# A nanobody against a bacterial AIG2-like protein

The target was a bacterial protein containing a gamma-glutamylcyclotransferase AIG2-like domain, and the sequence used may represent just one domain of it.

Target sequence: MLYFAYGSNMDWEQMRQRCPSAKFVSIAKLKDYRFAIARTSHSRGCGSAGVLPQAGANVWGIVYEIDAKDFGPLDAAEDFVPGRGKNSYTRRECTVYADGDEGKTFLVSLYFPEVEENPPLPNAEYKRLIVGGARHWRLPQGYVVELERMKVAKDGKGRIRR

Starting nanobody: QVQLVESGGGLVQVGGSLRLSCVVSGSIRRLKFTGWYRQAPGKRREMVADINFDGTIDYAGSVKGRFTISRDNAKKTSYLQMNNVKPEDTGVYYCRLIRYGEYWGQGTQVTVSS

Predicted starting complex, target first:
Amino acid sequence: MLYFAYGSNMDWEQMRQRCPSAKFVSIAKLKDYRFAIARTSHSRGCGSAGVLPQAGANVWGIVYEIDAKDFGPLDAAEDFVPGRGKNSYTRRECTVYADGDEGKTFLVSLYFPEVEENPPLPNAEYKRLIVGGARHWRLPQGYVVELERMKVAKDGKGRIRR
Amino acid sequence: QVQLVESGGGLVQVGGSLRLSCVVSGSIRRLKFTGWYRQAPGKRREMVADINFDGTIDYAGSVKGRFTISRDNAKKTSYLQMNNVKPEDTGVYYCRLIRYGEYWGQGTQVTVSS
């Protein structure tokens, strides 16, 4: 099964821990979406990434192949339960383009956020996973530069509500 | 199935030159991303140079102006030309290919002696 990661699961070490069966397939482009910090992640204590509809924009990420048995842990990490009415992220299928080549497509699963109006900032650790993963897999340099501009919480750690 | 074989390593004197080659065999028909990495004893593997899938070339600051990466798709070969080598260039050099998968070569030793 194919999974498209655009957030912290681009970090290879984290992805291997969550999904031991994961294999790198390709870098890919998701058309007509933009990257944003879209909601609170309680487990990270900071804002977390999402993709939001935007005509003409692109999100770059990683296509992994993973065994069906590893989707359970992945869903849990994204706070997604199939059929539940309230989830932090919802897994859906989309088309992405291998290496940005619109003549070569993958049908992938990815996680869409339940969007918050005023999400908190991400922390420095979370940003490092995203940017580090993007650099490791050599996403387009212009896209990596935009990710590097991500603002983080003032103390660099982020905060969760007690 | 896909194999990457580095060659051209060896002993080279400070200020000398060396050309590394990486031949790609198997089902890949066209190289897109190609990269060269190195690992010195006791250190982490680090990027030296790459050609991204859009043709953009990047170099580590420590090798800019001295090293040149290139590729020949007809021969399915990536090259690293190393000029004006320094002792800190000593290490095992690996080629990396990203094309519907990630592939690494076995490495070729480069030793810079004074």

The site on the target combined strand residues (Phe24 to Ile27, Trp60, Ala98, Lys104, Phe106), helical residues (His136, Trp137, Gln141) and loop residues (Asp99, Arg138 to Pro140). Numbering is sequential along each chain and follows no antibody scheme.

All structures were computer models, and all effects on binding were predicted from them rather than measured. Each mutant was built from, and compared with, the best design so far, called the template.

## The hydrophobic patches and the rim of target Arg138

The first mutant combined p.Phe53Gly, p.Ile98Val and p.Gly101Pro. Binder Phe53 had rested on target Ile27 and Asp99, and binder Ile98 on target Phe24 and Trp137, while binder Gly101 grazed target Phe24 and Val25. Predicted affinity fell, and the template stayed. No reliable binding geometry emerged; lost hydrophobic surface or a constrained CDR3 backbone could each have been responsible.

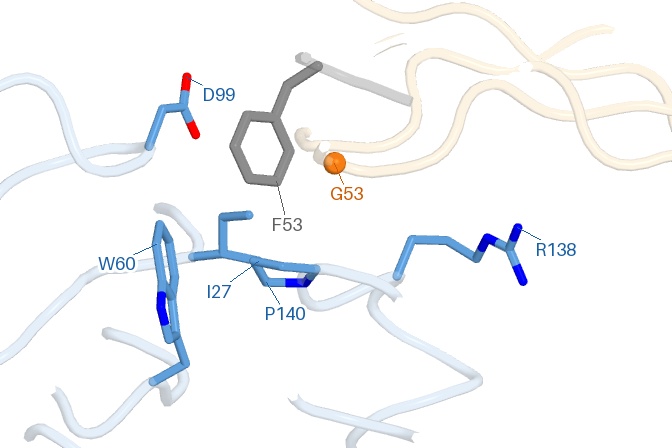
The p.Phe53Gly mutation overlaid on the template's pose, with the old side chain gray, the new one orange, and target Ile27, Trp60, Asp99, Arg138 and Pro140 blue. The close-ups each come from a single predicted structure, whose polar contacts are dashed; the text goes by what most predictions agree on, which may be fewer bonds.

Next, p.Asp50Gln and p.Glu102Arg replaced two binder acids: Asp50, salt-bridged to target Arg138, and Glu102, which lay against target Trp137. This mutant scored below the template and could not be placed with confidence. Neutralizing a partner of the arginine while adding positive charge was a plausible cause.

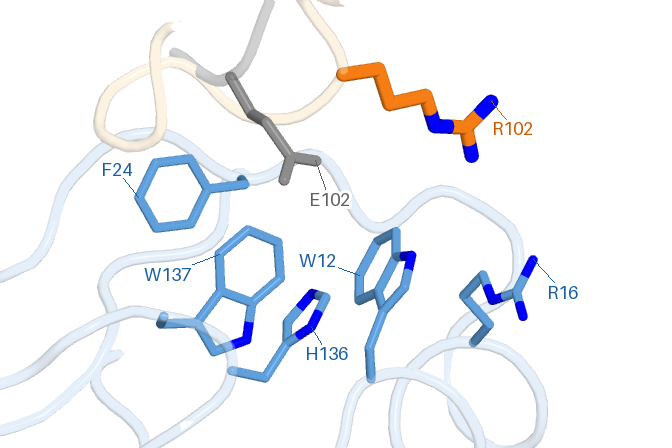
The p.Glu102Arg mutation on the template's pose, near target Arg16, Phe24 and Trp137.

With p.Asn52Arg and p.Arg96Ser, the binder exchanged Asn52, which skimmed target residues Arg138 to Gln141, and Arg96, which hydrogen-bonded to the backbone of target His136. The calculation disfavored the pair, and the pose was uncertain. Serine was probably too short to make that bond, and the new arginine may have been repelled by target Arg138.

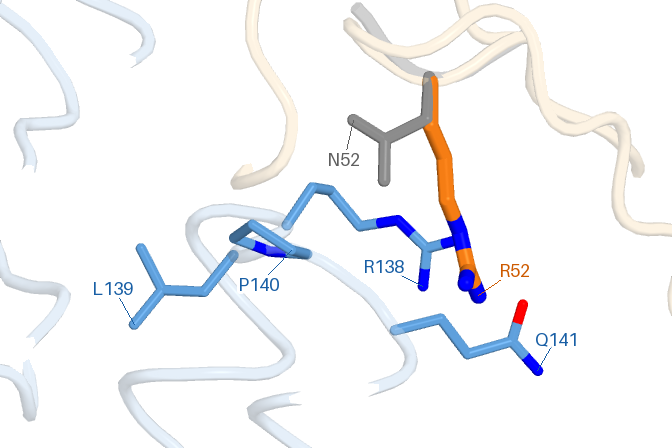
The p.Asn52Arg mutation on the template's pose, beside target Arg138 to Gln141.

Three adjacent CDR3 positions changed in p.Ile98Pro, p.Arg99Asn and p.Tyr100Arg. Binder Ile98 had contacted target Phe24 and Trp137, binder Arg99 had formed a salt bridge with target Asp99, and binder Tyr100 had brushed target Val25, Ser26 and Lys104. The modelled interaction got weaker. Without a dependable pose the cause remained open, though proline could have distorted the loop.

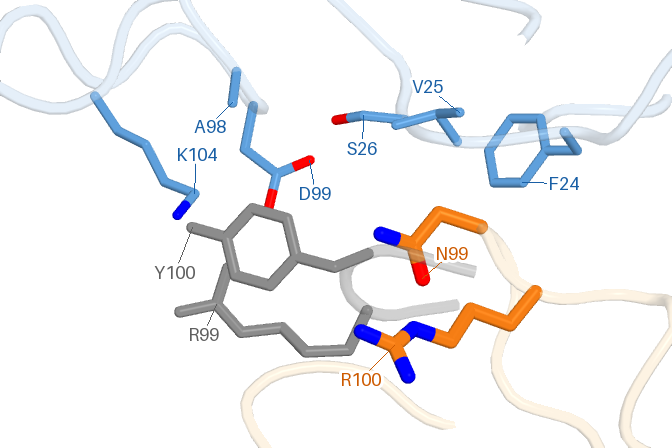
The p.Tyr100Arg and p.Arg99Asn mutations on the template's pose, with target Val25, Asp99 and Lys104.

On its own, p.Ile98Val trimmed one carbon from the side chain lying on target Phe24 and Trp137. This mutant was predicted to bind more weakly. Its placement was unclear, but the result suggested that valine was too short to fill the space against those rings.

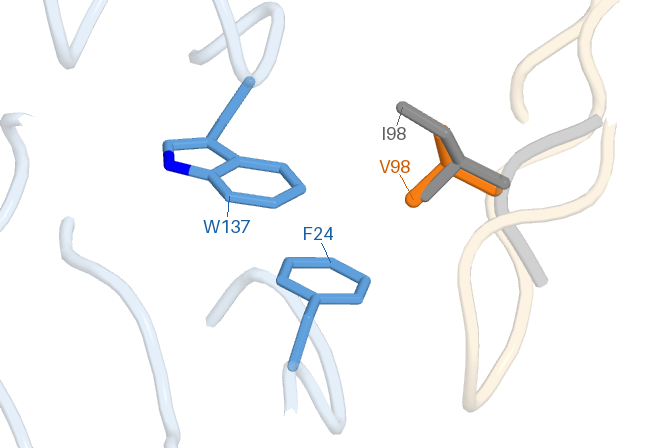
The p.Ile98Val mutation beside target Phe24 and Trp137.

Another single mutation, p.Phe53Asp, replaced the ring that leaned on target Ile27 and Asp99. Predicted affinity dropped, leaving the starting nanobody as the template. No convincing complex was found. Aspartate presumably offered little to the target's isoleucine and brought a like charge near its Asp99.

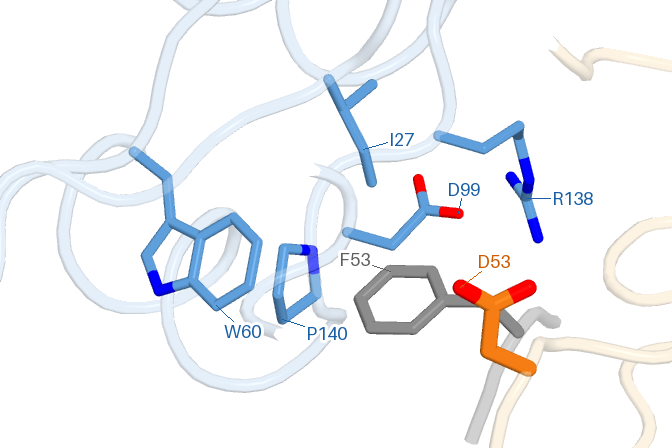
The p.Phe53Asp mutation on the template's pose, among target Ile27, Trp60, Asp99 and Pro140.

Then came p.Phe33Glu with p.Ile98Leu. Binder Phe33 had lain against target Arg138, and binder Ile98 against target Phe24 and Trp137. The mutant scored far above the template and replaced it. In the binder, Glu33 kept the contact with the arginine, Leu98 reached it while retaining both aromatic partners, and Asp50 now nestled against it too. Leucine's branching, farther from the backbone, may have fitted better, and a smaller polar residue at binder position 33 may have suited the arginine. Neither mutation was tested alone.

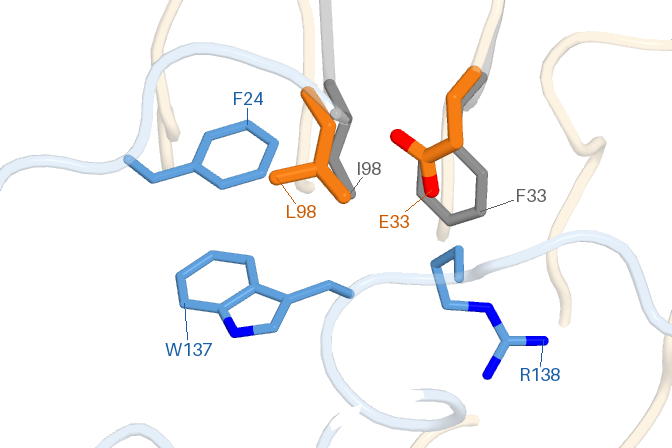
The p.Ile98Leu and p.Phe33Glu mutations with target Phe24, Trp137 and Arg138.

## The strand edge and the periphery

The following mutant carried p.Asn52Leu, p.Arg99Lys and p.Tyr100Arg. Binder Asn52 had lightly touched target Arg138 to Pro140, binder Arg99 had paired with target Asp99 close to target Lys104, and binder Tyr100 had rested on target Phe106. Predicted affinity fell steeply. Binder Leu52 met target Arg138 and Gln141, but Lys99 lost the salt bridge while staying near the target's lysine, and Arg100 made only glancing contacts. Binder Glu33 also left target Arg138 and sat near target Asp99. Lost aromatic packing and uncompensated like charges probably outweighed the gain.

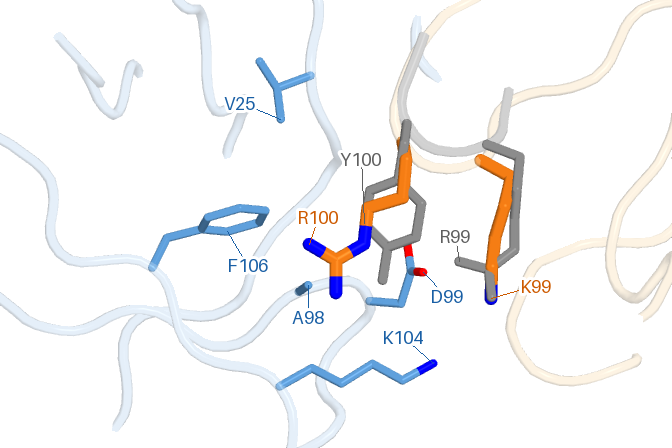
The p.Tyr100Arg and p.Arg99Lys mutations with target Asp99, Lys104 and Phe106.

In CDR2, p.Ile57Thr changed a residue with no persistent target contact. The calculation favored it, and it was carried forward. Threonine made no steady contact either, so direct contacts did not explain the gain.

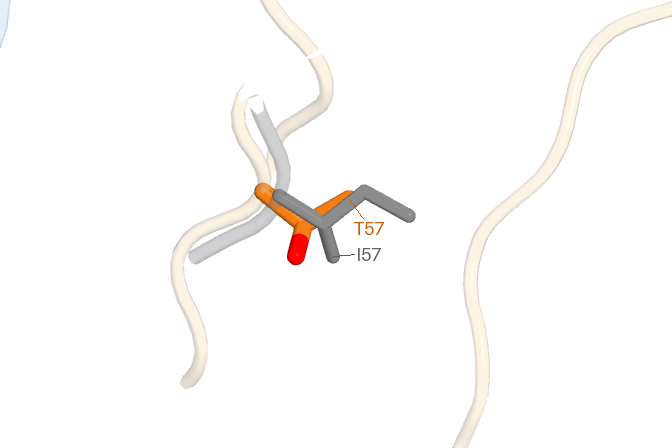
The p.Ile57Thr mutation, with no target residue near enough to draw.

The pair p.Gly101Asn and p.Glu102Gly altered the end of CDR3. In this template, binder Gly101 shared a main-chain hydrogen bond with target Val25, and binder Glu102 lay across target Phe24 and Trp137. The modelled interaction became much weaker, with no trustworthy pose. Glycine may have been needed at position 101 to approach the strand, whereas at position 102 it left no side chain to cover the rings.

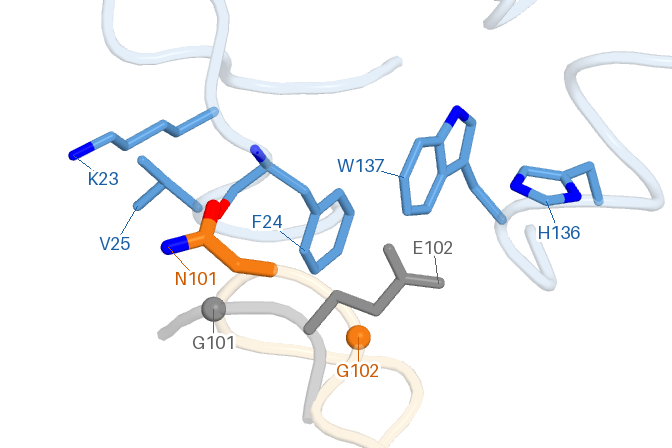
The p.Gly101Asn and p.Glu102Gly mutations on the template's pose, near target Phe24, Val25 and Trp137.

In CDR1, p.Arg30Ser removed a charge that had no regular partner on the target. Predicted affinity was essentially unchanged, and the template kept its arginine. Serine also found no partner, consistent with a position outside the interface.

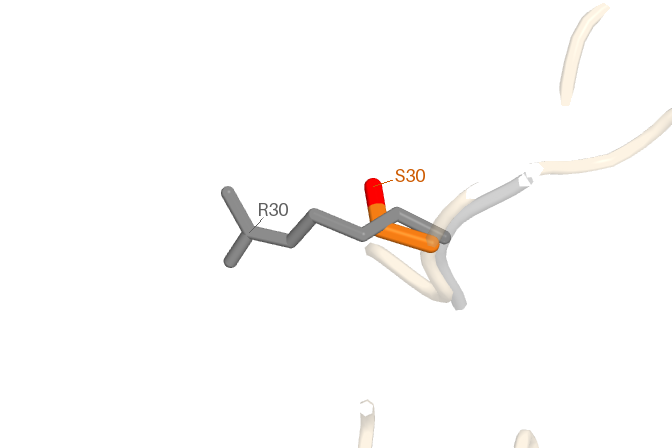
The p.Arg30Ser mutation, with no target residue within drawing distance.

## The Arg138 and Asp99 loops of the target

One mutant brought together p.Asp50Glu, p.Asp58Gln and p.Tyr100Met. Both binder aspartates had formed salt bridges with target Arg138, while binder Tyr100 bonded backbone to backbone with target Val25 and lay on target Lys104 and Phe106. It scored far below the template, and its pose was unresolved. Lengthening one acid and neutralizing the other may have spoiled the grip on the arginine, although losing the tyrosine ring could also have mattered.

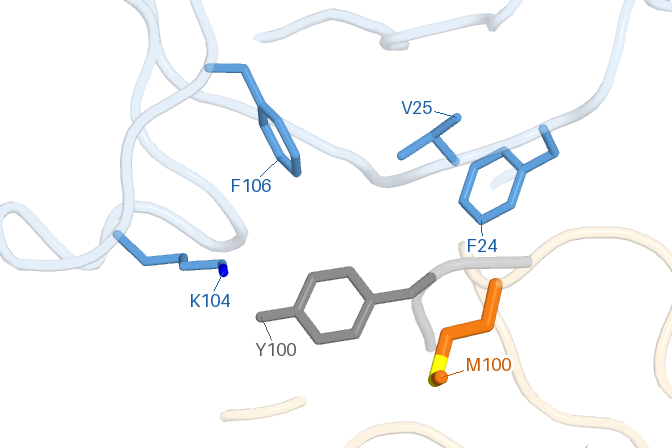
The p.Tyr100Met mutation on the template's pose, with target Val25, Lys104 and Phe106.

The set p.Asp50Trp, p.Arg96Tyr and p.Tyr100Asn replaced, respectively, a salt-bridge partner of target Arg138, the hydrogen-bond donor to target His136, and the ring on target Lys104 and Phe106. The calculation strongly disfavored it and gave no clear placement. A bulky, uncharged indole seemed a poor substitute for the acid, but any of the three could have contributed.

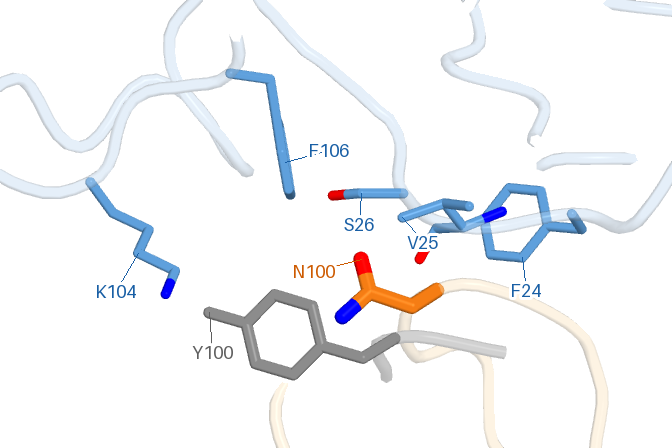
The p.Tyr100Asn mutation on the template's pose, near target Val25, Ser26, Lys104 and Phe106.

Next were p.Asn52His, p.Phe53Leu and p.Arg99Asn. Binder Asn52 had hydrogen-bonded to the backbone of target Arg138, binder Phe53 had sat among target Ile27, Trp60, Asp99 and Pro140, and binder Arg99 had paired with target Asp99. Binding was predicted to be much weaker. The binder's His52 and Leu53 only grazed the target, and its Asn99 made no lasting contact.

The effects spread: binder Asp58 lost its salt bridge, and binder Tyr100 lost its bond to target Val25 while gaining contact with target Ser26. A new hydrogen bond joined binder Tyr37 to target Arg138. This pattern suggested that the nanobody had shifted, perhaps because CDR2 no longer seated properly.

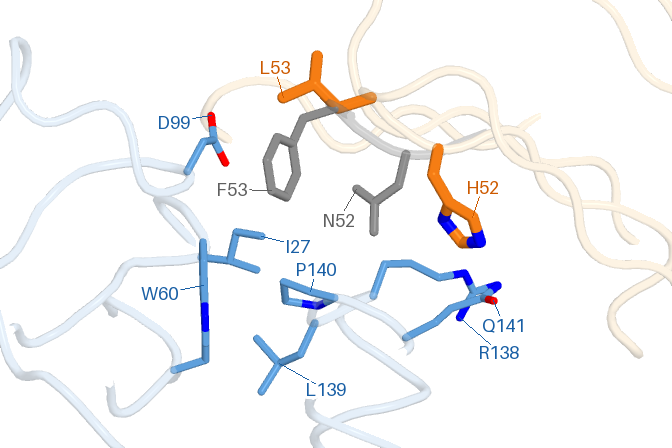
The p.Phe53Leu and p.Asn52His mutations among target Ile27, Trp60, Asp99, Arg138 and Pro140.

Both p.Asp50Ile and p.Asn52Ser involved partners of target Arg138: binder Asp50 had held its side chain and binder Asn52 its backbone. Predicted affinity fell sharply, and no credible pose was obtained. Isoleucine could not pair with the charge, and serine may have been too short to reach the backbone.

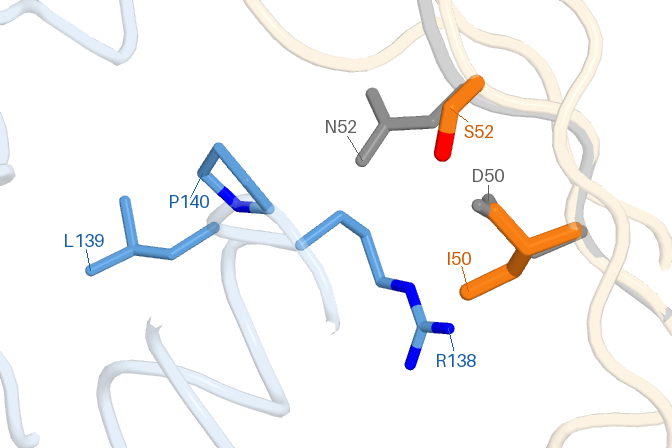
The p.Asn52Ser and p.Asp50Ile mutations on the template's pose, beside target Arg138, Leu139 and Pro140.

Another mutant combined p.Phe53Val, p.Asp58Asn and p.Leu98Met. Binder Phe53 had covered the patch around target Ile27 and Trp60, binder Asp58 had paired with target Arg138, and binder Leu98 had touched target Phe24, Trp137 and Arg138. The modelled interaction weakened greatly. The geometry was uncertain, but losing both a ring and a charge pair was a likely explanation; methionine's part could not be separated.

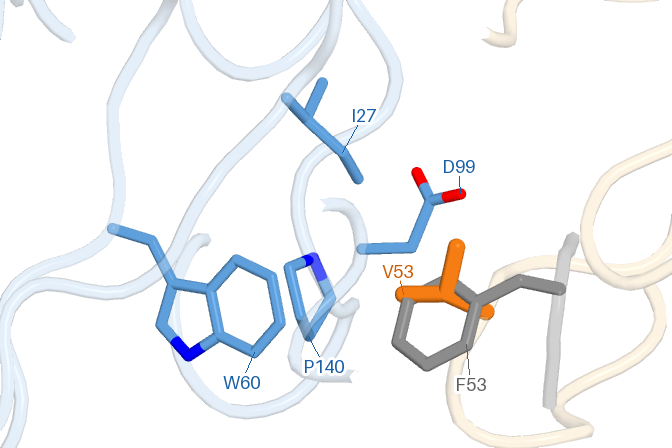
The p.Phe53Val mutation with target Ile27, Trp60, Asp99 and Pro140.

The mutations p.Glu33Asn, p.Thr34Val and p.Arg99His spanned CDR1 and CDR3. Binder Glu33 had leaned on target Arg138, binder Thr34 had no stable contact, and binder Arg99 had bridged to target Asp99. This mutant was predicted to bind more tightly and became the template. The binder's Asn33 still lay against the arginine, while Val34 and His99 had no steady partners. Binder Asp50 lost its close packing but kept its salt bridge, and binder Lys32 now pressed against target Asp99 and paired with its charge. That lysine may have compensated for the lost arginine, and removing the acid at position 33 may have eased the approach to target Asp99. No single mutation could be credited.

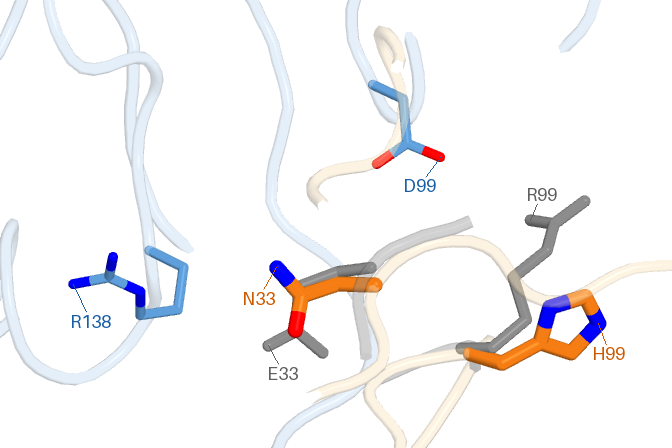
The p.Glu33Asn and p.Arg99His mutations with target Asp99 and Arg138.

## The whole interface

That last template was the best design overall. It carried p.Phe33Asn, p.Thr34Val, p.Ile57Thr, p.Ile98Leu and p.Arg99His, scored far above the starting nanobody, and had a confidently predicted interface.

Final sequence: QVQLVESGGGLVQVGGSLRLSCVVSGSIRRLKNVGWYRQAPGKRREMVADINFDGTTDYAGSVKGRFTISRDNAKKTSYLQMNNVKPEDTGVYYCRLLHYGEYWGQGTQVTVSS

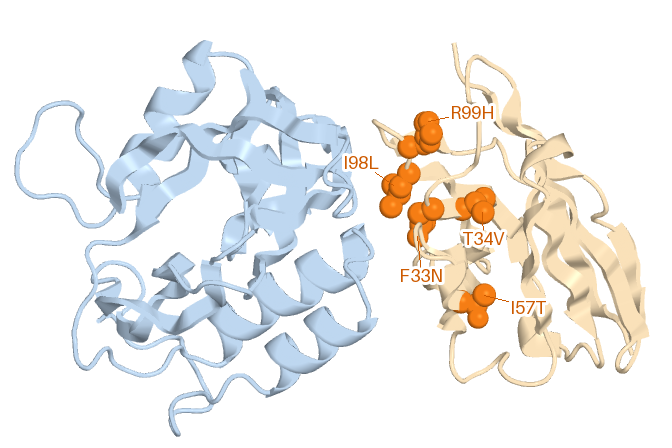
The final complex, with the target pale blue, the binder pale orange, and side chains that differ from the start as orange spheres.

The predictions favored a binder that surrounded target Arg138, with aspartates at positions 50 and 58 for its charge, Asn52 for its backbone, and a modest polar side chain, not necessarily acidic, at position 33. Target Asp99 had a positive partner in every template, supplied by binder Arg99 or Lys32. Binder Arg96 bonded to the backbone of target His136, and binder Thr57, favored over isoleucine, made a backbone hydrogen bond to target Gln141 in the final model.

On the nonpolar surfaces, the favored binder had phenylalanine at position 53 against target Ile27, Trp60 and Pro140, and leucine at position 98 against target Phe24 and Trp137. Binder Tyr100 and Gly101 paired with the backbone of target Val25, the tyrosine covering target Lys104 and Phe106, while binder Glu102 lay on target Trp137.

The clearest things to avoid in the binder, according to the predictions, were aspartate at position 53 and valine at position 98, each tested alone. Evidence from combined mutations also argued against replacing its Asp50, Asn52, Asp58 or Arg96, or disturbing the stretch from Tyr100 to Glu102.